# Mutating an antibody Fv against an alpha crystallin/Hsp20 domain

The binder covered a strand face of an alpha crystallin/Hsp20 domain from Brassicaceae, where hydrophobic side chains lay among lysines and arginines, along with a neighbouring loop. All structures and binding outcomes described here were computed, not measured.

Target sequence: MAYESKQLPDGKLYVRVDMPGVPSDNFTVSVTNGRVKVTGEAPAVGHDSSGRFYSGDVAMLSTPVDIPSHRIKTITKNGVTGLLIPPF

Starting Fv: VH: EVQLVESGGGLVQPGGSLRLSCVASGLTISDYVMSWVRQAPGKGLEWVSAISAGSGNTYYSDSVKGRFTISRDSSMNTLYLQMDSLRVEDTAVYFCARGRPYYDDDGPRYSLAPDYWGQGTLVTVSS VL: QSVVTQPPSVSAAPGQKVTISCSGGSFEFELADVSWYQQLPGTAPKLLIYDDNKRPSGIPDRFSGSKSGTSATLDITGLQTGDEADYYCGTLDDELTTGVFGGGTKLTVL

Numbering is sequential along each chain, and binder residues are marked heavy or light. Initially, light CDR-L1 lay across target Tyr14, Ile75 and Leu84, with acidic side chains reaching the surrounding positive charges. Light CDR-L3 met target Lys6, Leu8 and Tyr14, while heavy CDR-H2 rested on target Pro9. Each mutant was compared with the working design, the best one up to that point.

## Light Leu31Phe

Light Leu31Phe was predicted to match the working design as a binder and was not retained. This CDR-L1 leucine sat against target Tyr14, Lys73, Thr74, Ile75, Gly82 and Leu84. Phenylalanine kept all but Thr74 and preserved the backbone hydrogen bond to target Lys73, although light Asp33 lost its salt bridge there. The patch apparently accepted a larger hydrophobe without rewarding it.

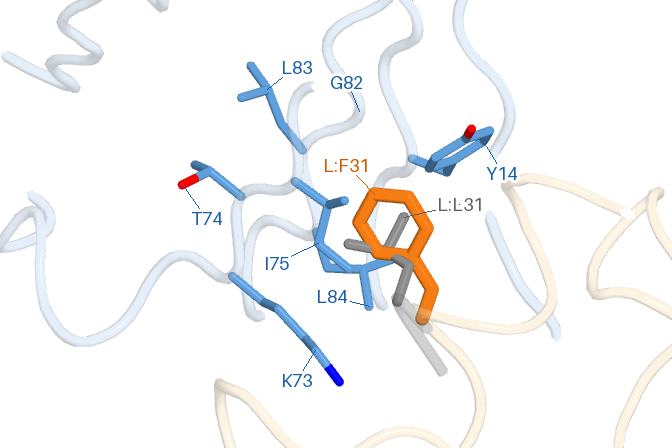
Light Leu31Phe near target Tyr14, Ile75 and Leu84, with the old side chain gray, the new one orange and target residues blue. Only one of the repeated predictions is pictured each time, with dashes for its possible hydrogen bonds; the text counts only contacts that most of the models share.

## Heavy Pro108Phe + Arg109Tyr + Tyr110Gln + Ser111Asp

Heavy Pro108Phe + Arg109Tyr + Tyr110Gln + Ser111Asp left modelled binding essentially unchanged and was set aside. The original CDR-H3 residues only grazed the target. Heavy Tyr109 now packed against target Pro87 and Phe88, while heavy Phe108 and Gln110 contributed little contact. Heavy Asp111 paired with target Lys12 but also approached target Asp10, so attraction and repulsion may have cancelled.

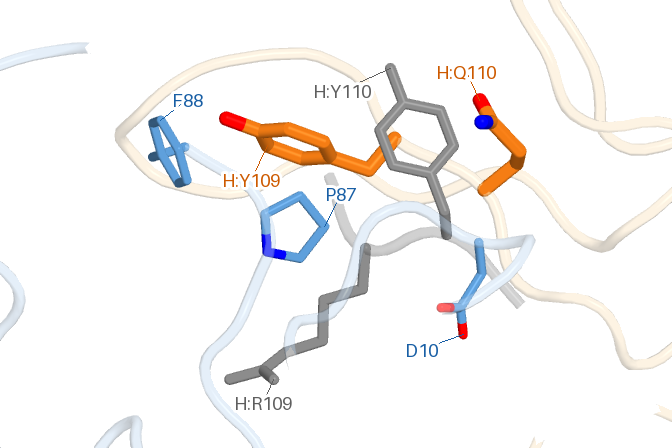
Heavy Arg109Tyr and Tyr110Gln near target Asp10, Pro87 and Phe88, with the old binder overlaid on the new pose.

## Heavy Tyr110Arg

According to the prediction, heavy Tyr110Arg made the binder no better or worse at holding the target, so tyrosine stayed. It had brushed target Asp10 and Lys12, and arginine merely brushed Asp10 despite its complementary charge. Heavy Asp104 and Asp106 gained salt bridges to target Arg71, without evident benefit.

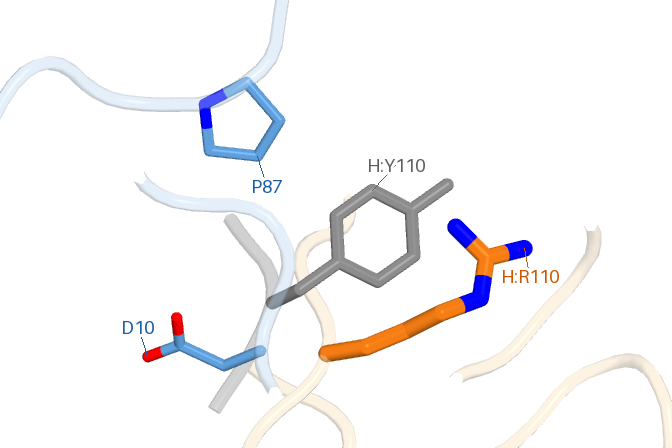
Heavy Tyr110Arg with target Asp10 and Pro87.

## Heavy Gly107Val

Heavy Gly107Val came out ahead in the prediction and became the working design. Neither residue at this CDR-H3 position touched the target consistently, so direct contacts did not explain the gain. Valine restricts the backbone more than glycine and may have steadied the loop. Elsewhere, light Thr97 met target Pro9, and light Lys67 no longer lay near the like-charged target Lys73.

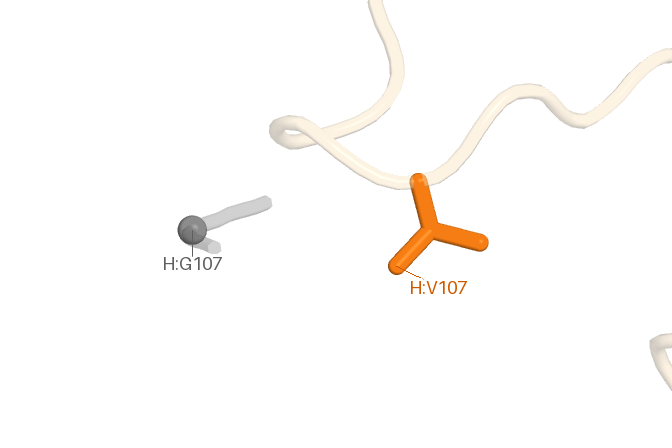
Heavy Gly107Val, with the old binder overlaid on the new pose and no target residue near enough to draw.

## Light Phe27Leu

The modelled interface after light Phe27Leu was much more stable, and the mutation was carried forward. In CDR-L1, phenylalanine had covered target Ile75, Lys77, Val80, Thr81 and Gly82, whereas leucine covered Ile75, Thr76 and Lys77. Light Gly25 gained a backbone hydrogen bond to target Lys77, and light Glu28 and Leu31 gained packing on target Tyr14 and Lys73, respectively. The smaller hydrophobe probably let the whole loop settle against the strands.

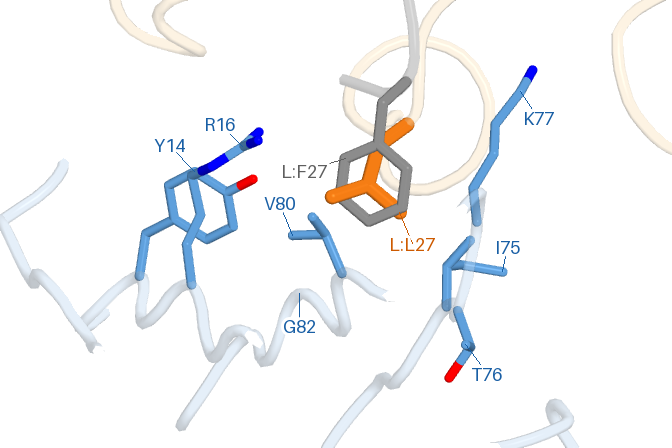
Light Phe27Leu with target Ile75, Thr76, Lys77 and Val80.

## Light Leu92Phe

The light Leu92Phe mutant's predicted grip was far looser than before, and it was dropped. This CDR-L3 leucine had made no consistent target contact, and the mutant could not be placed on the target with confidence. No contacts were therefore available to explain the loss.

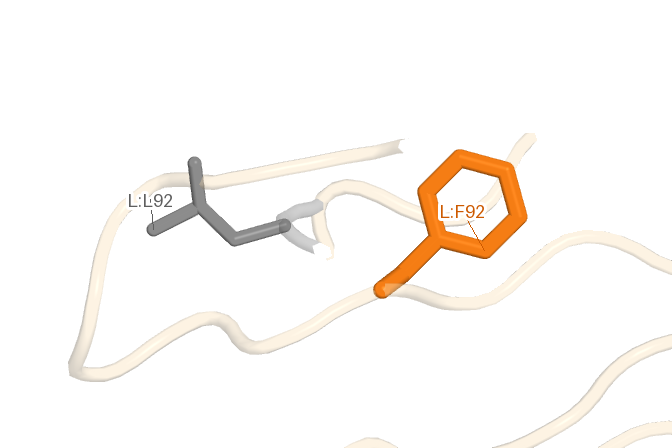
Light Leu92Phe, with no target residue near enough to draw.

## Light Leu96Met

Against light Leu96Met, the working design remained the better predicted binder. Leucine at this CDR-L3 position had packed on both target Leu8 and Tyr14, while methionine reached only Tyr14. With the surrounding loop unchanged, the flexible, unbranched side chain seemed to fill this hydrophobic site less well.

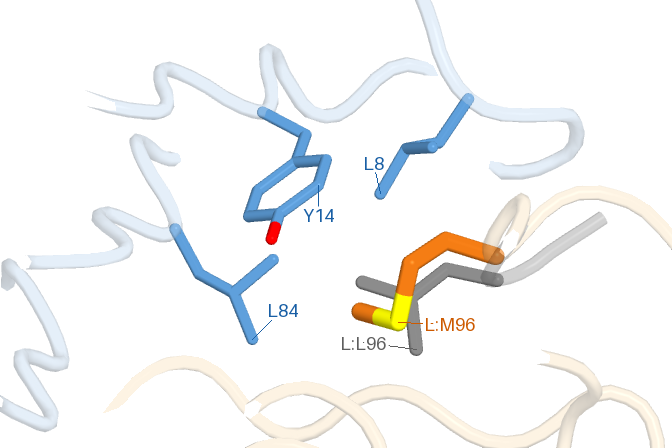
Light Leu96Met with target Leu8, Tyr14 and Leu84.

## Heavy Tyr110Asp

Heavy Tyr110Asp greatly weakened predicted binding and was discarded. In the working design, this tyrosine had come to pack on target Leu8, Asp10, Lys12 and Leu84. Aspartate only grazed Asp10, and heavy Pro108 left target Arg71, Ile72 and Lys73. Lost aromatic packing and an acid facing another acid were plausible causes. The tolerated arginine had carried the opposite charge and replaced a tyrosine that was then scarcely engaged.

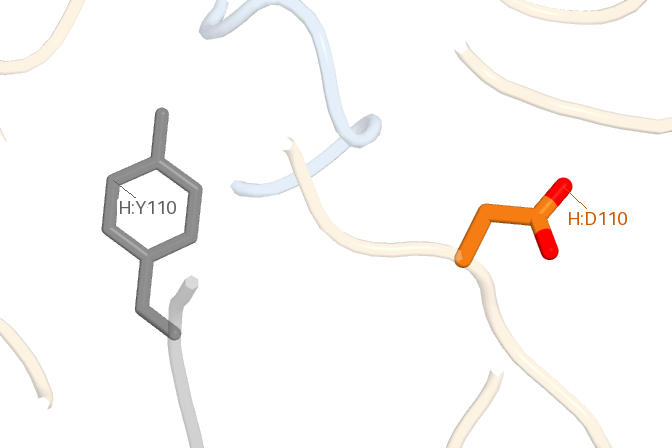
Heavy Tyr110Asp, with the old binder overlaid on the new pose and no target residue near enough to draw.

## Light Leu92Phe + Glu95Asp + Leu96Met + Thr98Leu

Light Leu92Phe + Glu95Asp + Leu96Met + Thr98Leu was predicted to hold the target better, and all four CDR-L3 mutations entered the working design. Light Phe92 now packed on target Leu8, Pro9 and Asp10, and light Met96 reached both target Leu8 and Tyr14. Light Asp95 kept the backbone hydrogen bond to target Lys6 but lost glutamate's salt bridge, while position 98 remained out of steady contact. Heavy Tyr59 gained hydrogen bonds to the backbone of target Gln7 and Leu8.

Since Leu92Phe and Leu96Met had each been unfavourable alone, the loop probably repacked as a unit, and no single mutation could be credited.

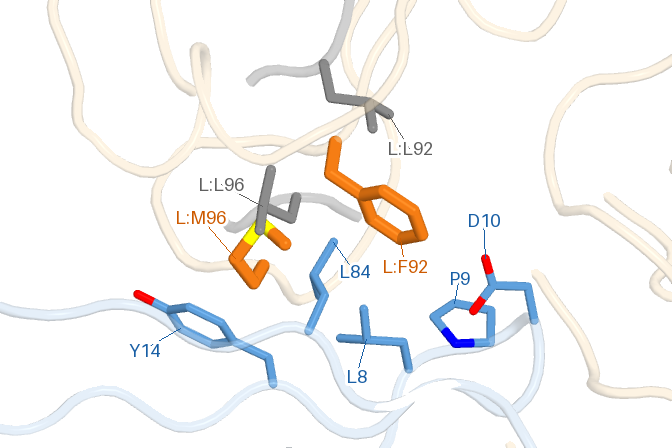
Light Leu96Met and Leu92Phe with target Leu8, Pro9, Asp10 and Tyr14.

## Heavy Arg109Val + Tyr110His + light Glu30His + Ala32Tyr

Heavy Arg109Val + Tyr110His + light Glu30His + Ala32Tyr fell behind the working design in predicted binding and was not kept. Heavy Val109 lost arginine's packing and hydrogen bond at target Pro87, and light His30 lost glutamate's salt bridge to target Lys77. Heavy position 110 only skimmed target Asp10 either way. Light Tyr32 added packing on target Leu8 and Leu84 and a hydrogen bond to Asp10, apparently too little to compensate, though the individual effects were not separable.

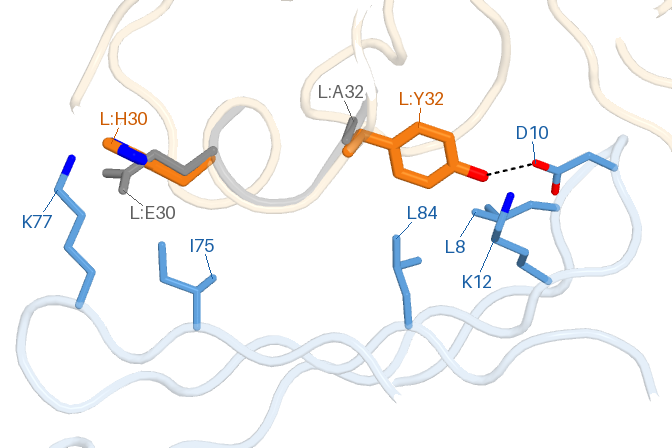
Light Glu30His and Ala32Tyr with target Leu8, Asp10, Lys77 and Leu84.

## Heavy Tyr59Phe + Arg109Asn + light Leu31His + Asp95Asn

After heavy Tyr59Phe + Arg109Asn + light Leu31His + Asp95Asn, the computed interface was much less stable, and the working design stood. Lacking the hydroxyl, heavy Phe59 lost the hydrogen bonds to target Gln7 and Leu8, and heavy Asn109 hardly reached target Pro87. Light Asn95 kept its backbone bond. Light His31 kept leucine's contacts and added a hydrogen bond to target Gly82, but placed a polar ring in a largely hydrophobic patch. Several of these changes could have contributed.

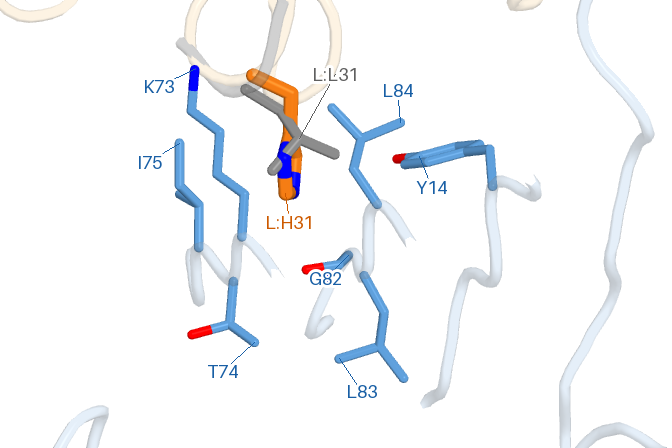
Light Leu31His with target Tyr14, Ile75, Gly82 and Leu84.

## Heavy Asn57Ser

The heavy Asn57Ser mutant's modelled grip was no tighter or looser, so asparagine was kept. This CDR-H2 residue had only brushed target Gln7, and serine made no lasting contact. Heavy Tyr59 also stopped packing on Gln7, suggesting that these peripheral contacts mattered little.

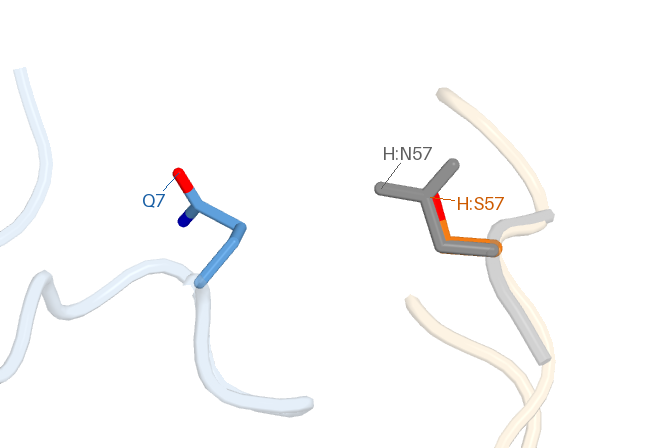
Heavy Asn57Ser with target Gln7.

## Heavy Ser52Lys + Tyr59Val + light Leu27Ser + Glu30Tyr

Heavy Ser52Lys + Tyr59Val + light Leu27Ser + Glu30Tyr was predicted to bind far worse than the working design and was rejected. No reliable pose emerged. The mutations removed the tyrosine bonded to target Gln7 and Leu8, the leucine covering target Ile75 and Val80, and the acid paired with target Lys77, and introduced a long cation beside target Pro9. Disturbing both regions together may have been responsible.

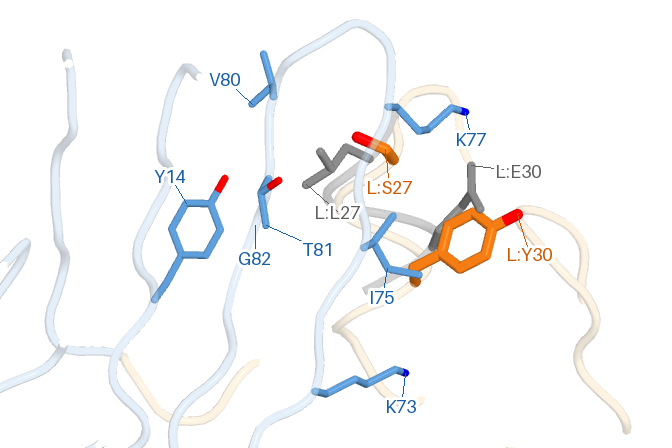
Light Leu27Ser and Glu30Tyr near target Ile75, Lys77 and Val80, with the mutant overlaid on the earlier design's pose.

## Heavy Asp106Gly

Heavy Asp106Gly left computed binding about the same and was not adopted. Neither residue at this CDR-H3 position engaged the target steadily, consistent with a dispensable side chain. Light Glu30 lost its packing on target Lys77 at no apparent cost.

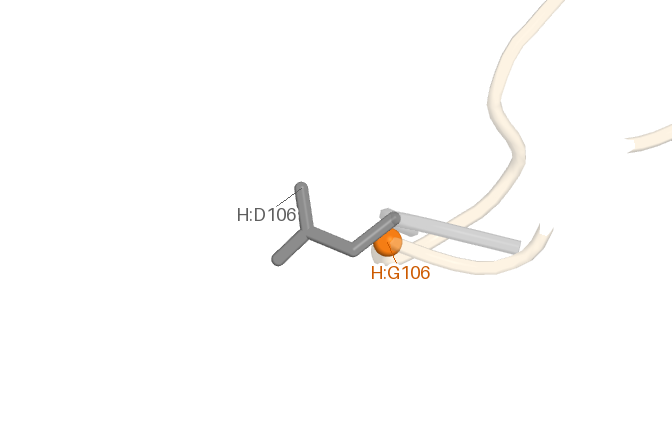
Heavy Asp106Gly, with no target residue near enough to draw.

## Light Glu28Val

By the prediction, light Glu28Val held the target about as well as before, and glutamate remained. It had packed on and hydrogen-bonded to target Tyr14 and formed a salt bridge with target Arg16, whereas valine scarcely touched Tyr14. The contacts did not account for this tolerance, although polar pairs often gain little over their interactions with water.

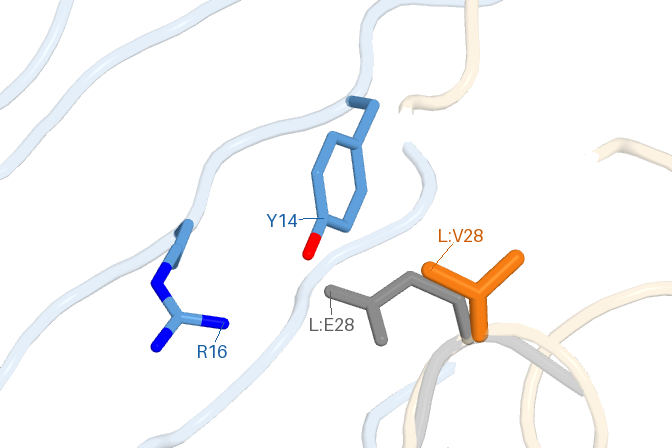
Light Glu28Val with target Tyr14 and Arg16.

## Light Asp95Tyr

Light Asp95Tyr came out level with the working design in predicted binding and was not taken forward. Both residues hydrogen-bonded to target Lys6 through the backbone, as glutamate and asparagine had. This interaction therefore appeared indifferent to the side chain.

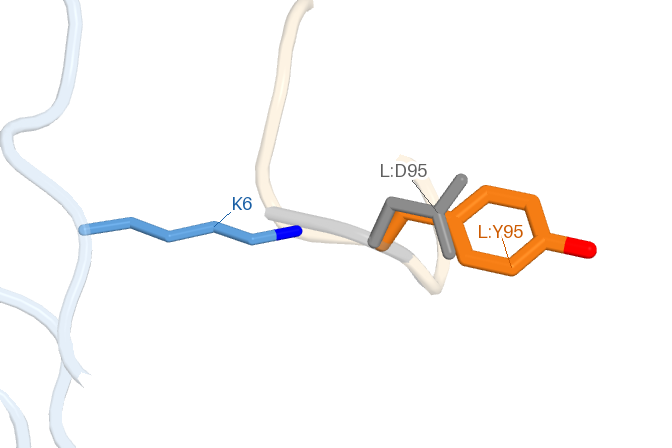
Light Asp95Tyr with target Lys6.

## The resulting design and the target's preferences

The best design carried heavy Gly107Val and light Phe27Leu + Leu92Phe + Glu95Asp + Leu96Met + Thr98Leu. It was predicted to bind far better than the starting Fv, with moderate confidence in the modelled interface.

Final Fv: VH: EVQLVESGGGLVQPGGSLRLSCVASGLTISDYVMSWVRQAPGKGLEWVSAISAGSGNTYYSDSVKGRFTISRDSSMNTLYLQMDSLRVEDTAVYFCARGRPYYDDDVPRYSLAPDYWGQGTLVTVSS VL: QSVVTQPPSVSAAPGQKVTISCSGGSLEFELADVSWYQQLPGTAPKLLIYDDNKRPSGIPDRFSGSKSGTSATLDITGLQTGDEADYYCGTFDDDMTLGVFGGGTKLTVL

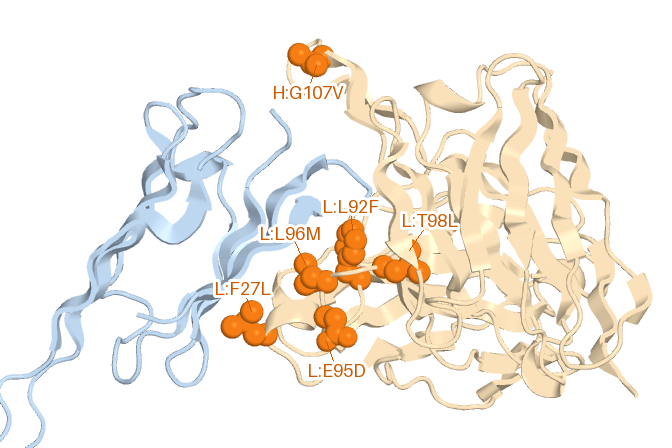
The final complex, with the target pale blue, the binder pale orange and side chains differing from the start as orange spheres.

The predictions favoured hydrophobic cover of two target regions. On the strands around target Tyr14, Ile75, Val80 and Leu84, they preferred leucine to phenylalanine at light 27 and accepted either at light 31. Around target Leu8 and Pro9, they favoured light Phe92 and Met96 as part of the jointly mutated CDR-L3. Valine was preferred to glycine at heavy 107, away from direct contact.

The favoured design also retained heavy Tyr59, donating to or accepting from the target backbone at Gln7 and Leu8, heavy Arg109 at target Pro87, and an acid at light 30 facing target Lys77. These positions were changed only in combinations, so their individual importance remained uncertain. Light 28 and 95 and heavy 57 and 106 tolerated their single substitutions.

The predictions argued against an acid at heavy 110 near target Asp10, against introducing light Phe92 or Met96 alone, and against combinations that stripped polar anchors or put polar side chains at light 27 or 31.